Engineer: The target is the bacterial preprotein translocase subunit SecD, possibly just one domain: MKPHDILPDDTNSVVLDGVTVRKGTVGAFIVNARALADEGSDTAARAAALEDALALVPAMERLGVFDVFRISDESLAAAVAAVRDR

The starting antibody Fv is: VH: QVQLQESGPGLVKPSETLSLTCTVSGGFDDIDYWSWIRQPPGKGLEWIGYIYVMGLGVYNPSLKSRVTISVDTAKNQFSLNLNSVTAADTAVYYCARREVDVVDSIRRFLQEVVWGQGTPVTVSS VL: DIVMTQSPLSLPVTPGEPASMSCRSSQSLLKDDGGSKLDWYLQKPGQSPQLLIYLASYRASGVSDRFSGSGSGTNFTLKISRVEAEDVGVYYCMQSKQYPWTFGPGTKVDIK

The two are predicted to dock like this:
Amino acid sequence: MKPHDILPDDTNSVVLDGVTVRKGTVGAFIVNARALADEGSDTAARAAALEDALALVPAMERLGVFDVFRISDESLAAAVAAVRDR
Amino acid sequence: QVQLQESGPGLVKPSETLSLTCTVSGGFDDIDYWSWIRQPPGKGLEWIGYIYVMGLGVYNPSLKSRVTISVDTAKNQFSLNLNSVTAADTAVYYCARREVDVVDSIRRFLQEVVWGQGTPVTVSS
Amino acid sequence: DIVMTQSPLSLPVTPGEPASMSCRSSQSLLKDDGGSKLDWYLQKPGQSPQLLIYLASYRASGVSDRFSGSGSGTNFTLKISRVEAEDVGVYYCMQSKQYPWTFGPGTKVDIK
């Protein structure tokens, strides 16, 4: 199965069990996780990155990301688990 | 269910550090805003800042050079330190818990905000 | 900073009658998903604030359906369909769209 078999090149999103899943969801999460981890950057920007990462969790859950992968950063993993438990 | 209680000295001398603690019962969630807000006598509310349990804090720019918020998960507490106080820092200080707004399919989560009872602090020579 | 304004600053009310107050922000409070990052709080005499409304229009848990919020973007309204004596206090709006989070000056509701 290739990337375009999951999300065709001519679409930007799919709906899985009532959740809209956009192209680049996992990539956006990774970018936000790295921005959060950058302790040299502005704390408001890091907080925004955390919030943006957490907003992607429902979509990532529908994709099955957490059935296959673990988040290596323990603090972020705990925050993601808290969202998933709600 | 979540309950918050402020504690600390009610009187602080000018130029010293104001230190307050908020004790949390009923859950210390990793994704909530663990916040401090203050209200000068007869005036409105001013947001001081918040902290996530992971240690990431965001502060009001008007105070950020003087303020630190910290968390102690072992004690279910978070604390406020405000350095170099003046009479302008006289207020009732509230701790509060506000849920992070994470929405899945609109309105999946109810928004909750819980406030402590408030603790009056006077800064006086 | 986003400046929040409220009107009226003082609102005398009669029990059993409706009441209305407004809040305005200097910048839009809309999120990308169309919700507005606007809360309403009530501070009763001698008490800490309590959440009434979040995202401009949703009642918090345990809040009477006599309270309703409306508006979007920069202009918001809180209504009480039938005022009760326990509704006395100061009503604050607060934005959480942009740091620092800011409160309005409050609308003080008193029985006439």

Where does it sit?

Analyst: On a mostly helical surface spanning target Thr43 to Leu54 and Ser75 to Val83, plus Arg86 in a loop. Numbering is sequential along each chain, not an antibody scheme. All structures and binding effects here are predictions, not measurements.

Engineer: Heavy-chain Leu56, in CDR-H2, rests against target Thr43, Arg46 and Ala47. Does Leu56 to Tyr disrupt association?

Analyst: Yes, severely, in the prediction. No reliable bound arrangement emerges, perhaps because the ring is too bulky there.

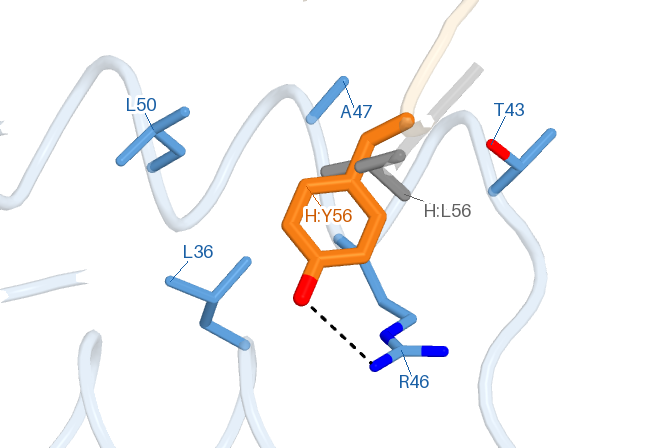
Heavy-chain Leu56 to Tyr near target Thr43, Arg46 and Ala47, with the old side chain gray, the new one orange and target residues blue. These views use one predicted model apiece and draw its polar contacts as dashes; the text follows the consensus of the predictions, so the two can differ.

Engineer: Heavy-chain Asp30, in CDR-H1, touches target Ala78. Up, down or flat for Asp30 to Thr?

Analyst: Predicted binding is flat, so Asp stays. Thr only grazes target Ala78, Ala79 and Ala82, suggesting a peripheral position.

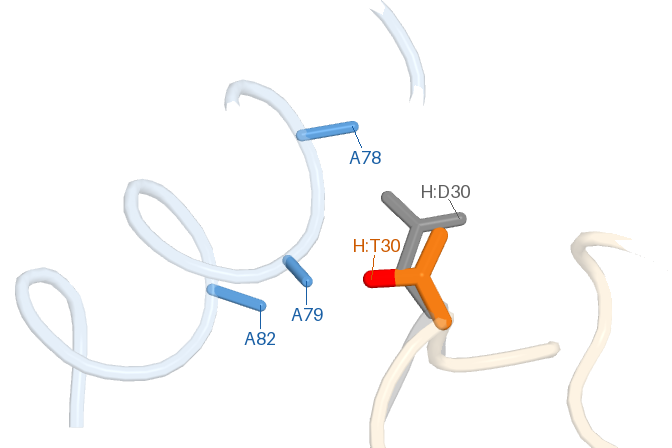
Heavy-chain Asp30 to Thr beside target Ala78, Ala79 and Ala82.

Engineer: Heavy-chain Ile31 nestles among target Leu54, Ala79, Ala82, Val83 and Arg86. Should I worry about Ile31 to Tyr?

Analyst: Yes, binding is predicted to worsen sharply. The complex becomes uncertain; this largely hydrophobic patch probably lacks room for tyrosine.

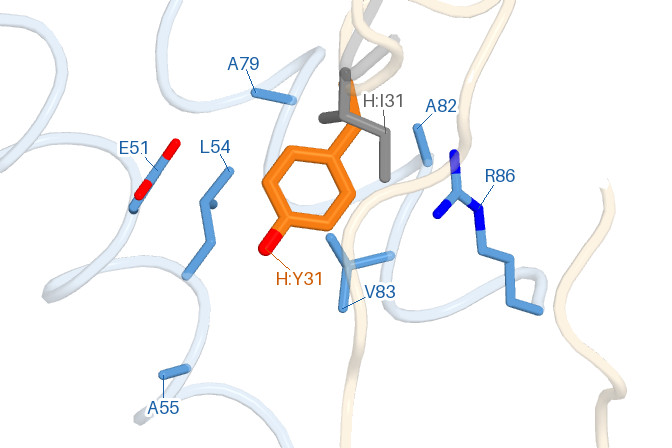
Heavy-chain Ile31 to Tyr among target Leu54, Ala79, Ala82 and Val83.

Engineer: Heavy-chain Asp32 forms a salt bridge with target Arg86, Phe109 leans on that arginine, and Ser105 grazes target Gly18. Evaluate Asp32 to Glu, Ser105 to Asp and Phe109 to Tyr together.

Analyst: They probably underperform the working design. Asp105 hydrogen-bonds to target Thr20 and Tyr109 keeps Arg86, but Glu32 loses the bridge. That loss may matter, though no mutation is isolated.

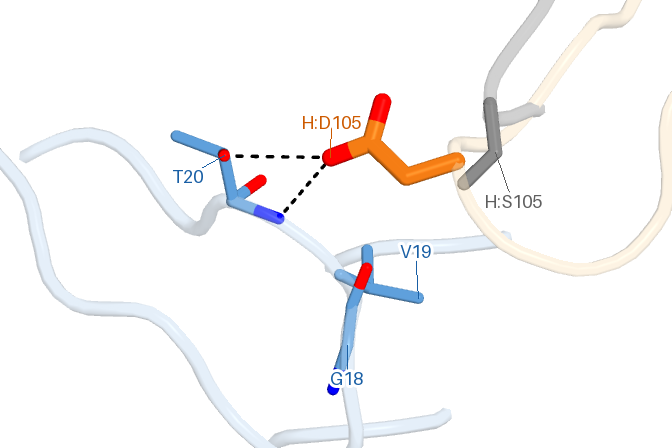
Heavy-chain Ser105 to Asp beside target Gly18, Val19 and Thr20.

Engineer: Back to heavy-chain Leu56, against target Thr43, Arg46 and Ala47. Does Leu56 to Val disrupt association?

Analyst: Yes, modelled association weakens. Val reaches target Leu36 but loses Thr43, and some packing elsewhere slips. It is probably too short.

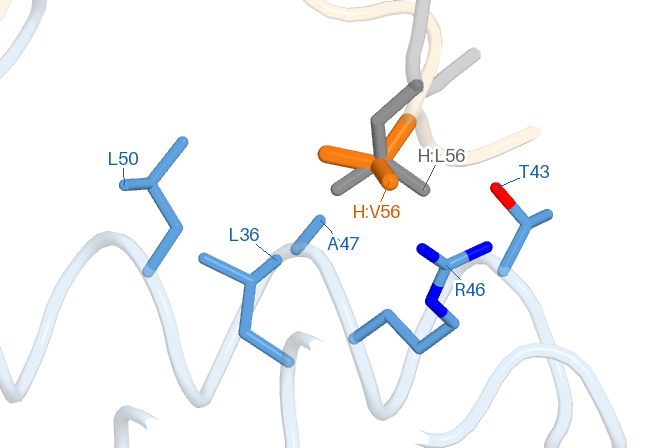
Heavy-chain Leu56 to Val near target Leu36, Thr43, Arg46 and Ala47.

Engineer: Heavy-chain Asp29 also forms a salt bridge with target Arg86. Up, down or flat for Asp29 to Trp?

Analyst: Down, as predicted. Trp only brushes Arg86, and heavy-chain Val102 loses target Leu54. The large ring may unsettle the loops while adding little contact.

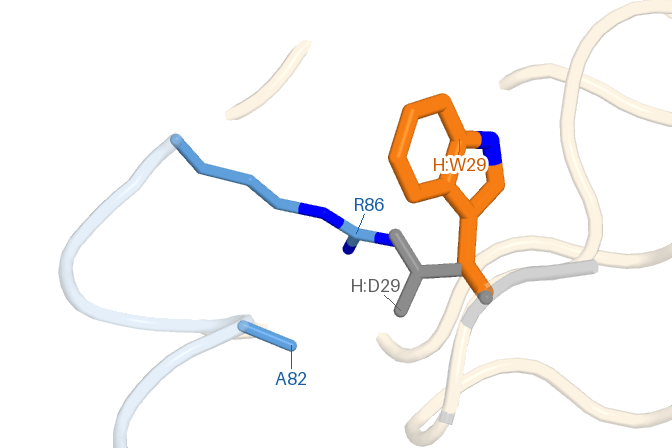
Heavy-chain Asp29 to Trp near target Ala82 and Arg86.

Engineer: Could heavy-chain Ile31 to Thr wreck binding, given Ile's contacts with target Leu54, Ala79, Ala82, Val83 and Arg86?

Analyst: Binding is expected to worsen. Thr keeps only the alanines, and heavy-chain Asp29 and Asp32 lose their bridges to Arg86. A smaller, polar residue apparently underfills the patch.

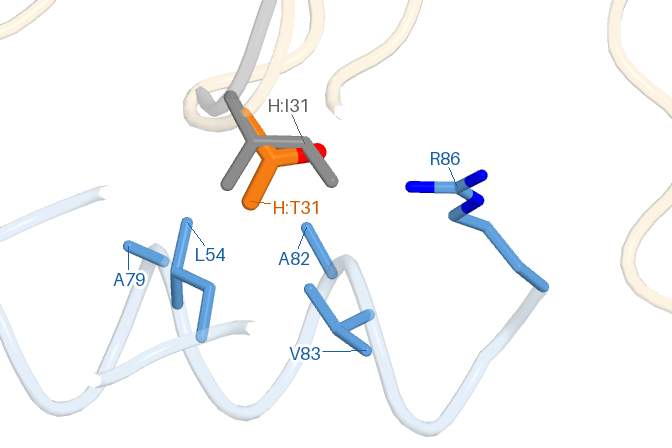
Heavy-chain Ile31 to Thr facing target Leu54, Ala79, Ala82 and Val83.

Engineer: Heavy-chain Ile31 fills that patch, Asp32 pairs with target Arg86, and Tyr33 hydrogen-bonds to target Glu51. Evaluate Ile31 to Val, Asp32 to Thr and Tyr33 to Asp together.

Analyst: They probably fall far below the working design, with no dependable placement. Asp33 could repel Glu51, but the other mutations may contribute too.

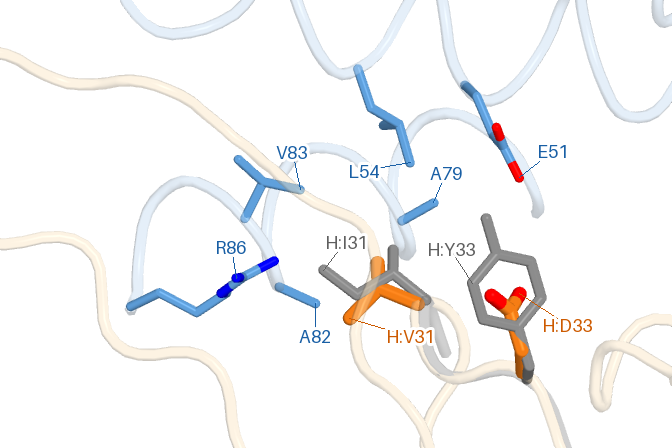
Heavy-chain Ile31 to Val and Tyr33 to Asp near target Glu51, Leu54 and Val83.

Engineer: Heavy-chain Tyr33 hydrogen-bonds to target Glu51, Gly57's backbone to target Thr43, and Val102 touches target Leu54 and Val83. Do Tyr33 to Leu, Gly57 to Leu and Val102 to Ile disrupt association?

Analyst: Yes, predicted association suffers. Leu57 keeps the backbone bond and Ile102 adds target Pro58, but Leu33 loses Glu51. The missing hydroxyl is a plausible, unproven cause.

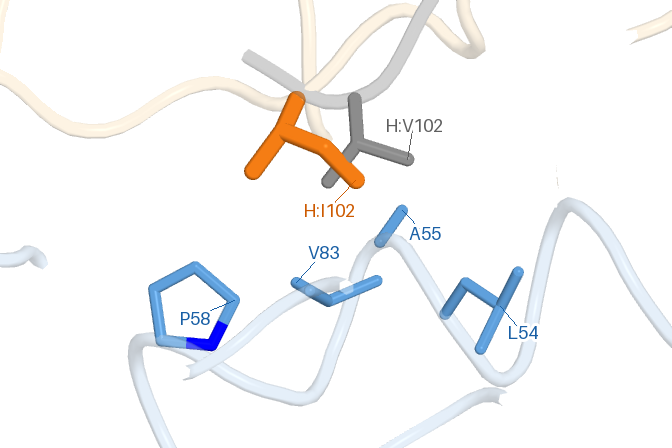
Heavy-chain Val102 to Ile near target Leu54, Pro58 and Val83.

Engineer: Now heavy-chain Gly57 alone, with its backbone bond to target Thr43. Up, down or flat for Gly57 to Arg?

Analyst: Far down in the prediction, with no credible complex. A long, charged side chain may disturb this stretch of loop, though no contacts confirm that.

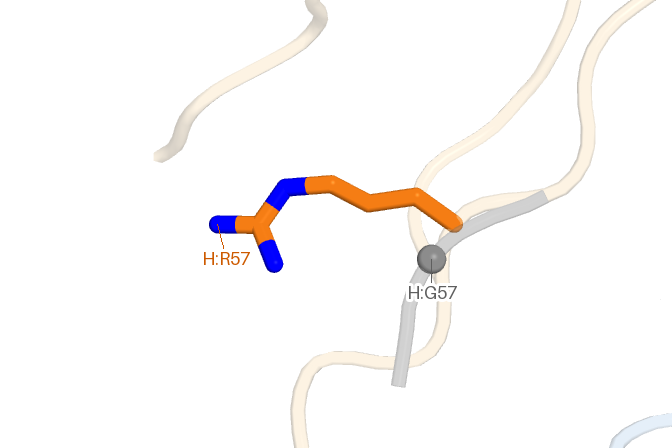
Heavy-chain Gly57 to Arg, with no target residue close enough to show.

Engineer: Should I worry about heavy-chain Leu56 to His, where Leu meets target Thr43, Arg46 and Ala47?

Analyst: Yes, predicted binding worsens greatly, and the placement is unreliable. As with tyrosine, a flat, polar ring seems a poor substitute for leucine.

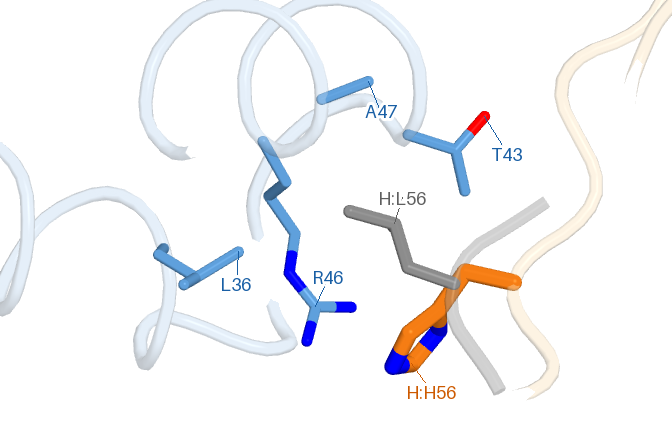
Heavy-chain Leu56 to His near target Leu36, Thr43, Arg46 and Ala47.

Engineer: Heavy-chain Asp30 touches target Ala78. Evaluate Asp30 to Asn.

Analyst: It probably matches the working design and is not kept. Asn skims Ala78, and heavy-chain Lys64 gains a salt bridge with target Asp42 without evident benefit. Charge at position 30 looks dispensable.

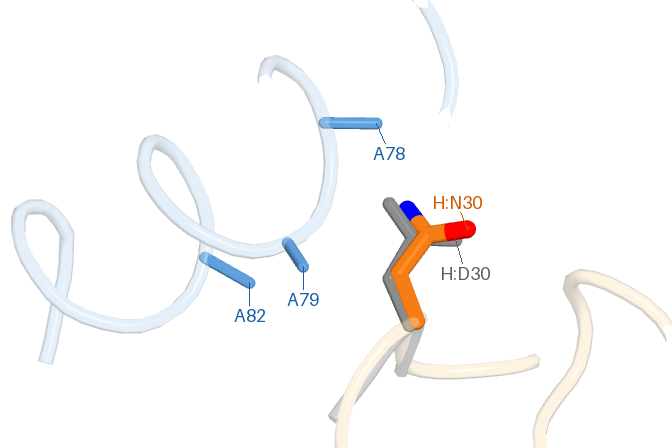
Heavy-chain Asp30 to Asn beside target Ala78, Ala79 and Ala82.

Engineer: Heavy-chain Asp29 pairs with target Arg86. Does Asp29 to Asn disrupt association?

Analyst: No, association is predicted to improve, and this becomes the working design. Asn gives up the bridge and grazes target Ala82, while heavy-chain Ile106 gains target Gly18. Heavy-chain Arg97 no longer sits near Arg86, so reduced repulsion may help. Since Trp also loses the bridge, compact size probably matters.

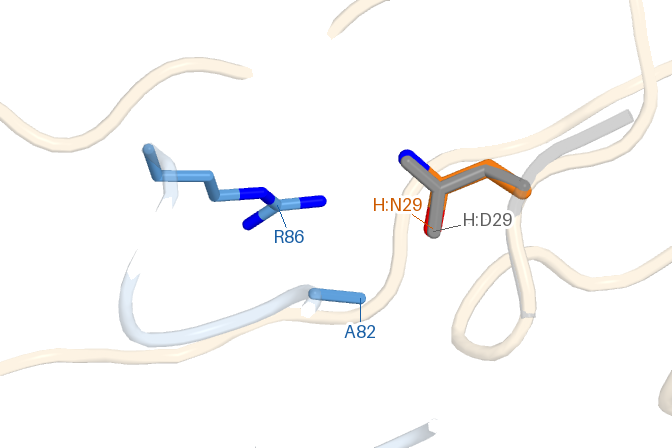
Heavy-chain Asp29 to Asn near target Ala82 and Arg86.

Engineer: In CDR-H3, heavy-chain Val102 now touches target Val83, Asp104 target Pro58, and Ile106 target Gly18. Up, down or flat for Val102 to Ile, Asp104 to Pro and Ile106 to Asn together?

Analyst: Predicted binding goes up, and all three join the working design. Ile102 lies against target Arg86, Pro104 and Asn106 make no lasting contact, and light-chain Tyr99 loses its hydrogen bond to target Glu51. These contacts don't explain the gain. Proline might stiffen the loop, but no single mutation can take credit.

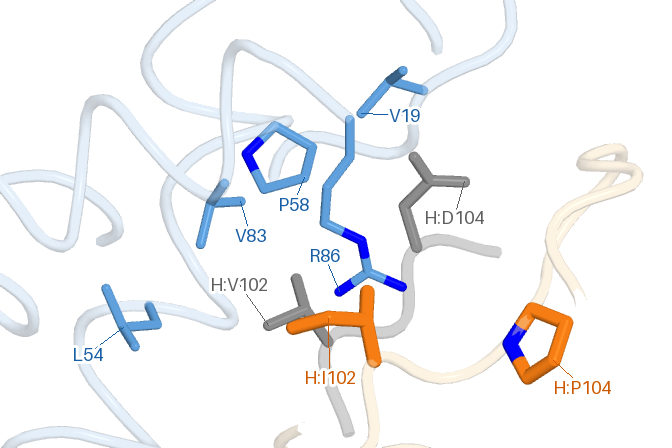
Heavy-chain Val102 to Ile and Asp104 to Pro near target Pro58, Val83 and Arg86.

Engineer: Heavy-chain Arg108 has no persistent target contact. Should I worry about Arg108 to Met?

Analyst: No, it seems to leave predicted binding alone, and Arg stays. Met makes no persistent contact either, which is probably why.

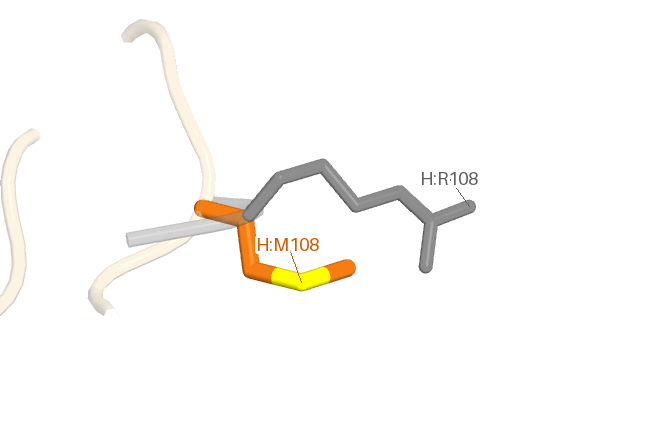
Heavy-chain Arg108 to Met, with no target residue close enough to show.

Engineer: Heavy-chain Leu56 still meets target Thr43, Arg46 and Ala47. Evaluate Leu56 to Ile.

Analyst: It probably matches the working design, so Leu remains. Ile keeps those contacts and adds target Leu36. An aliphatic side chain of leucine's size seems to be what fits.

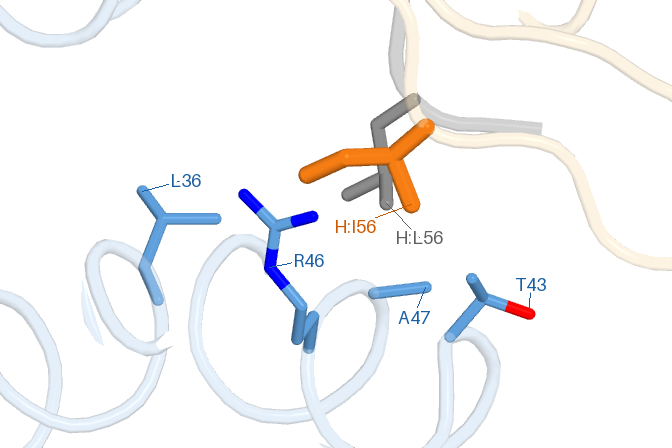
Heavy-chain Leu56 to Ile against target Leu36, Thr43, Arg46 and Ala47.

Engineer: Heavy-chain Met54 touches target Leu50 and Ser75, Leu56 touches target Thr43, Arg46 and Ala47, and Phe109 touches target Arg86. Do Met54 to His, Leu56 to Ala and Phe109 to Ile disrupt association?

Analyst: Yes, drastically, in the prediction, leaving no trustworthy arrangement. Ala56 is suspect because even valine seems too small, but the effects cannot be separated.

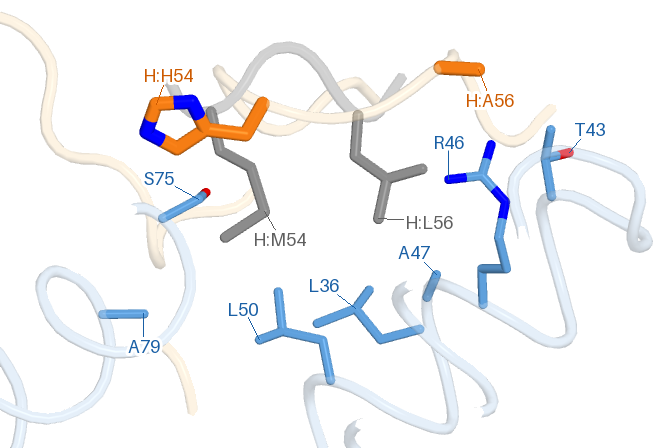
Heavy-chain Met54 to His and Leu56 to Ala near target Arg46, Ala47, Leu50 and Ser75.

Engineer: Light-chain Tyr99, in CDR-L3, rests on target Ala44. Up, down or flat for Tyr99 to Ser?

Analyst: Flat in the prediction, so Tyr stays. Ser hardly reaches Ala44, suggesting the ring contributes little in this design.

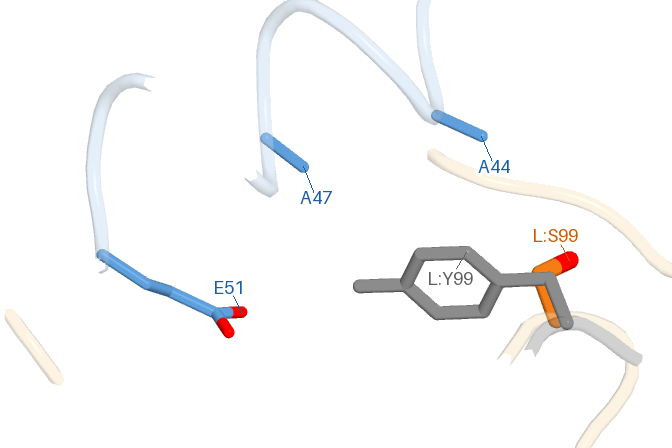
Light-chain Tyr99 to Ser near target Ala44, Ala47 and Glu51.

Engineer: Which design comes out best overall?

Analyst: The one with heavy-chain Asp29 to Asn, Val102 to Ile, Asp104 to Pro and Ile106 to Asn. Its predicted binding is far better than the start's, with moderate confidence in the interface. Its sequence is: VH: QVQLQESGPGLVKPSETLSLTCTVSGGFNDIDYWSWIRQPPGKGLEWIGYIYVMGLGVYNPSLKSRVTISVDTAKNQFSLNLNSVTAADTAVYYCARREVDIVPSNRRFLQEVVWGQGTPVTVSS VL: DIVMTQSPLSLPVTPGEPASMSCRSSQSLLKDDGGSKLDWYLQKPGQSPQLLIYLASYRASGVSDRFSGSGSGTNFTLKISRVEAEDVGVYYCMQSKQYPWTFGPGTKVDIK

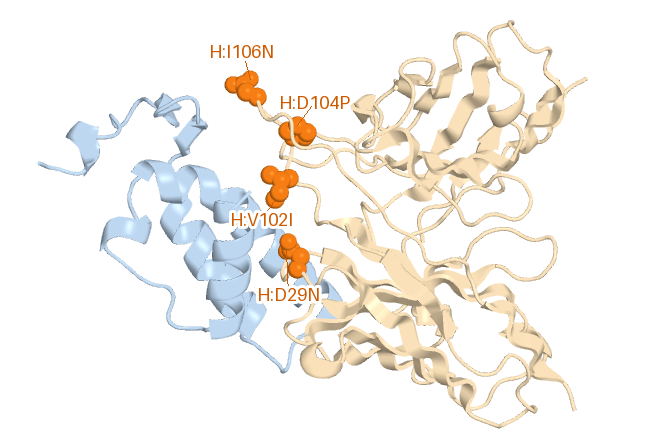
The final complex, with the target pale blue, the binder pale orange and side chains that differ from the start as orange spheres.

Engineer: What does this target want from a binder?

Analyst: The predictions favor well-fitted aliphatic side chains at two heavy-chain positions: Ile31 against target Leu54, Ala79, Ala82 and Val83, and Leu or Ile at 56 against target Thr43, Arg46 and Ala47. They also favor Asn at heavy-chain 29 and the combination of Ile102, Pro104 and Asn106.

In the final model, heavy-chain Tyr33 and Tyr52 hydrogen-bond to target Glu51, Met54 covers target Leu50, and Gly57's backbone bonds to target Thr43. Target Arg86 meets heavy-chain Ile102 and Phe109 and forms a salt bridge with heavy-chain Glu99. These contacts look worth preserving, though their individual value is unproven.

Heavy-chain 30 and 108 and light-chain 99 tolerate the substitutions tried. On the heavy chain, the predictions argue against rings or smaller residues at 31 and 56, Trp at 29, and Arg at 57.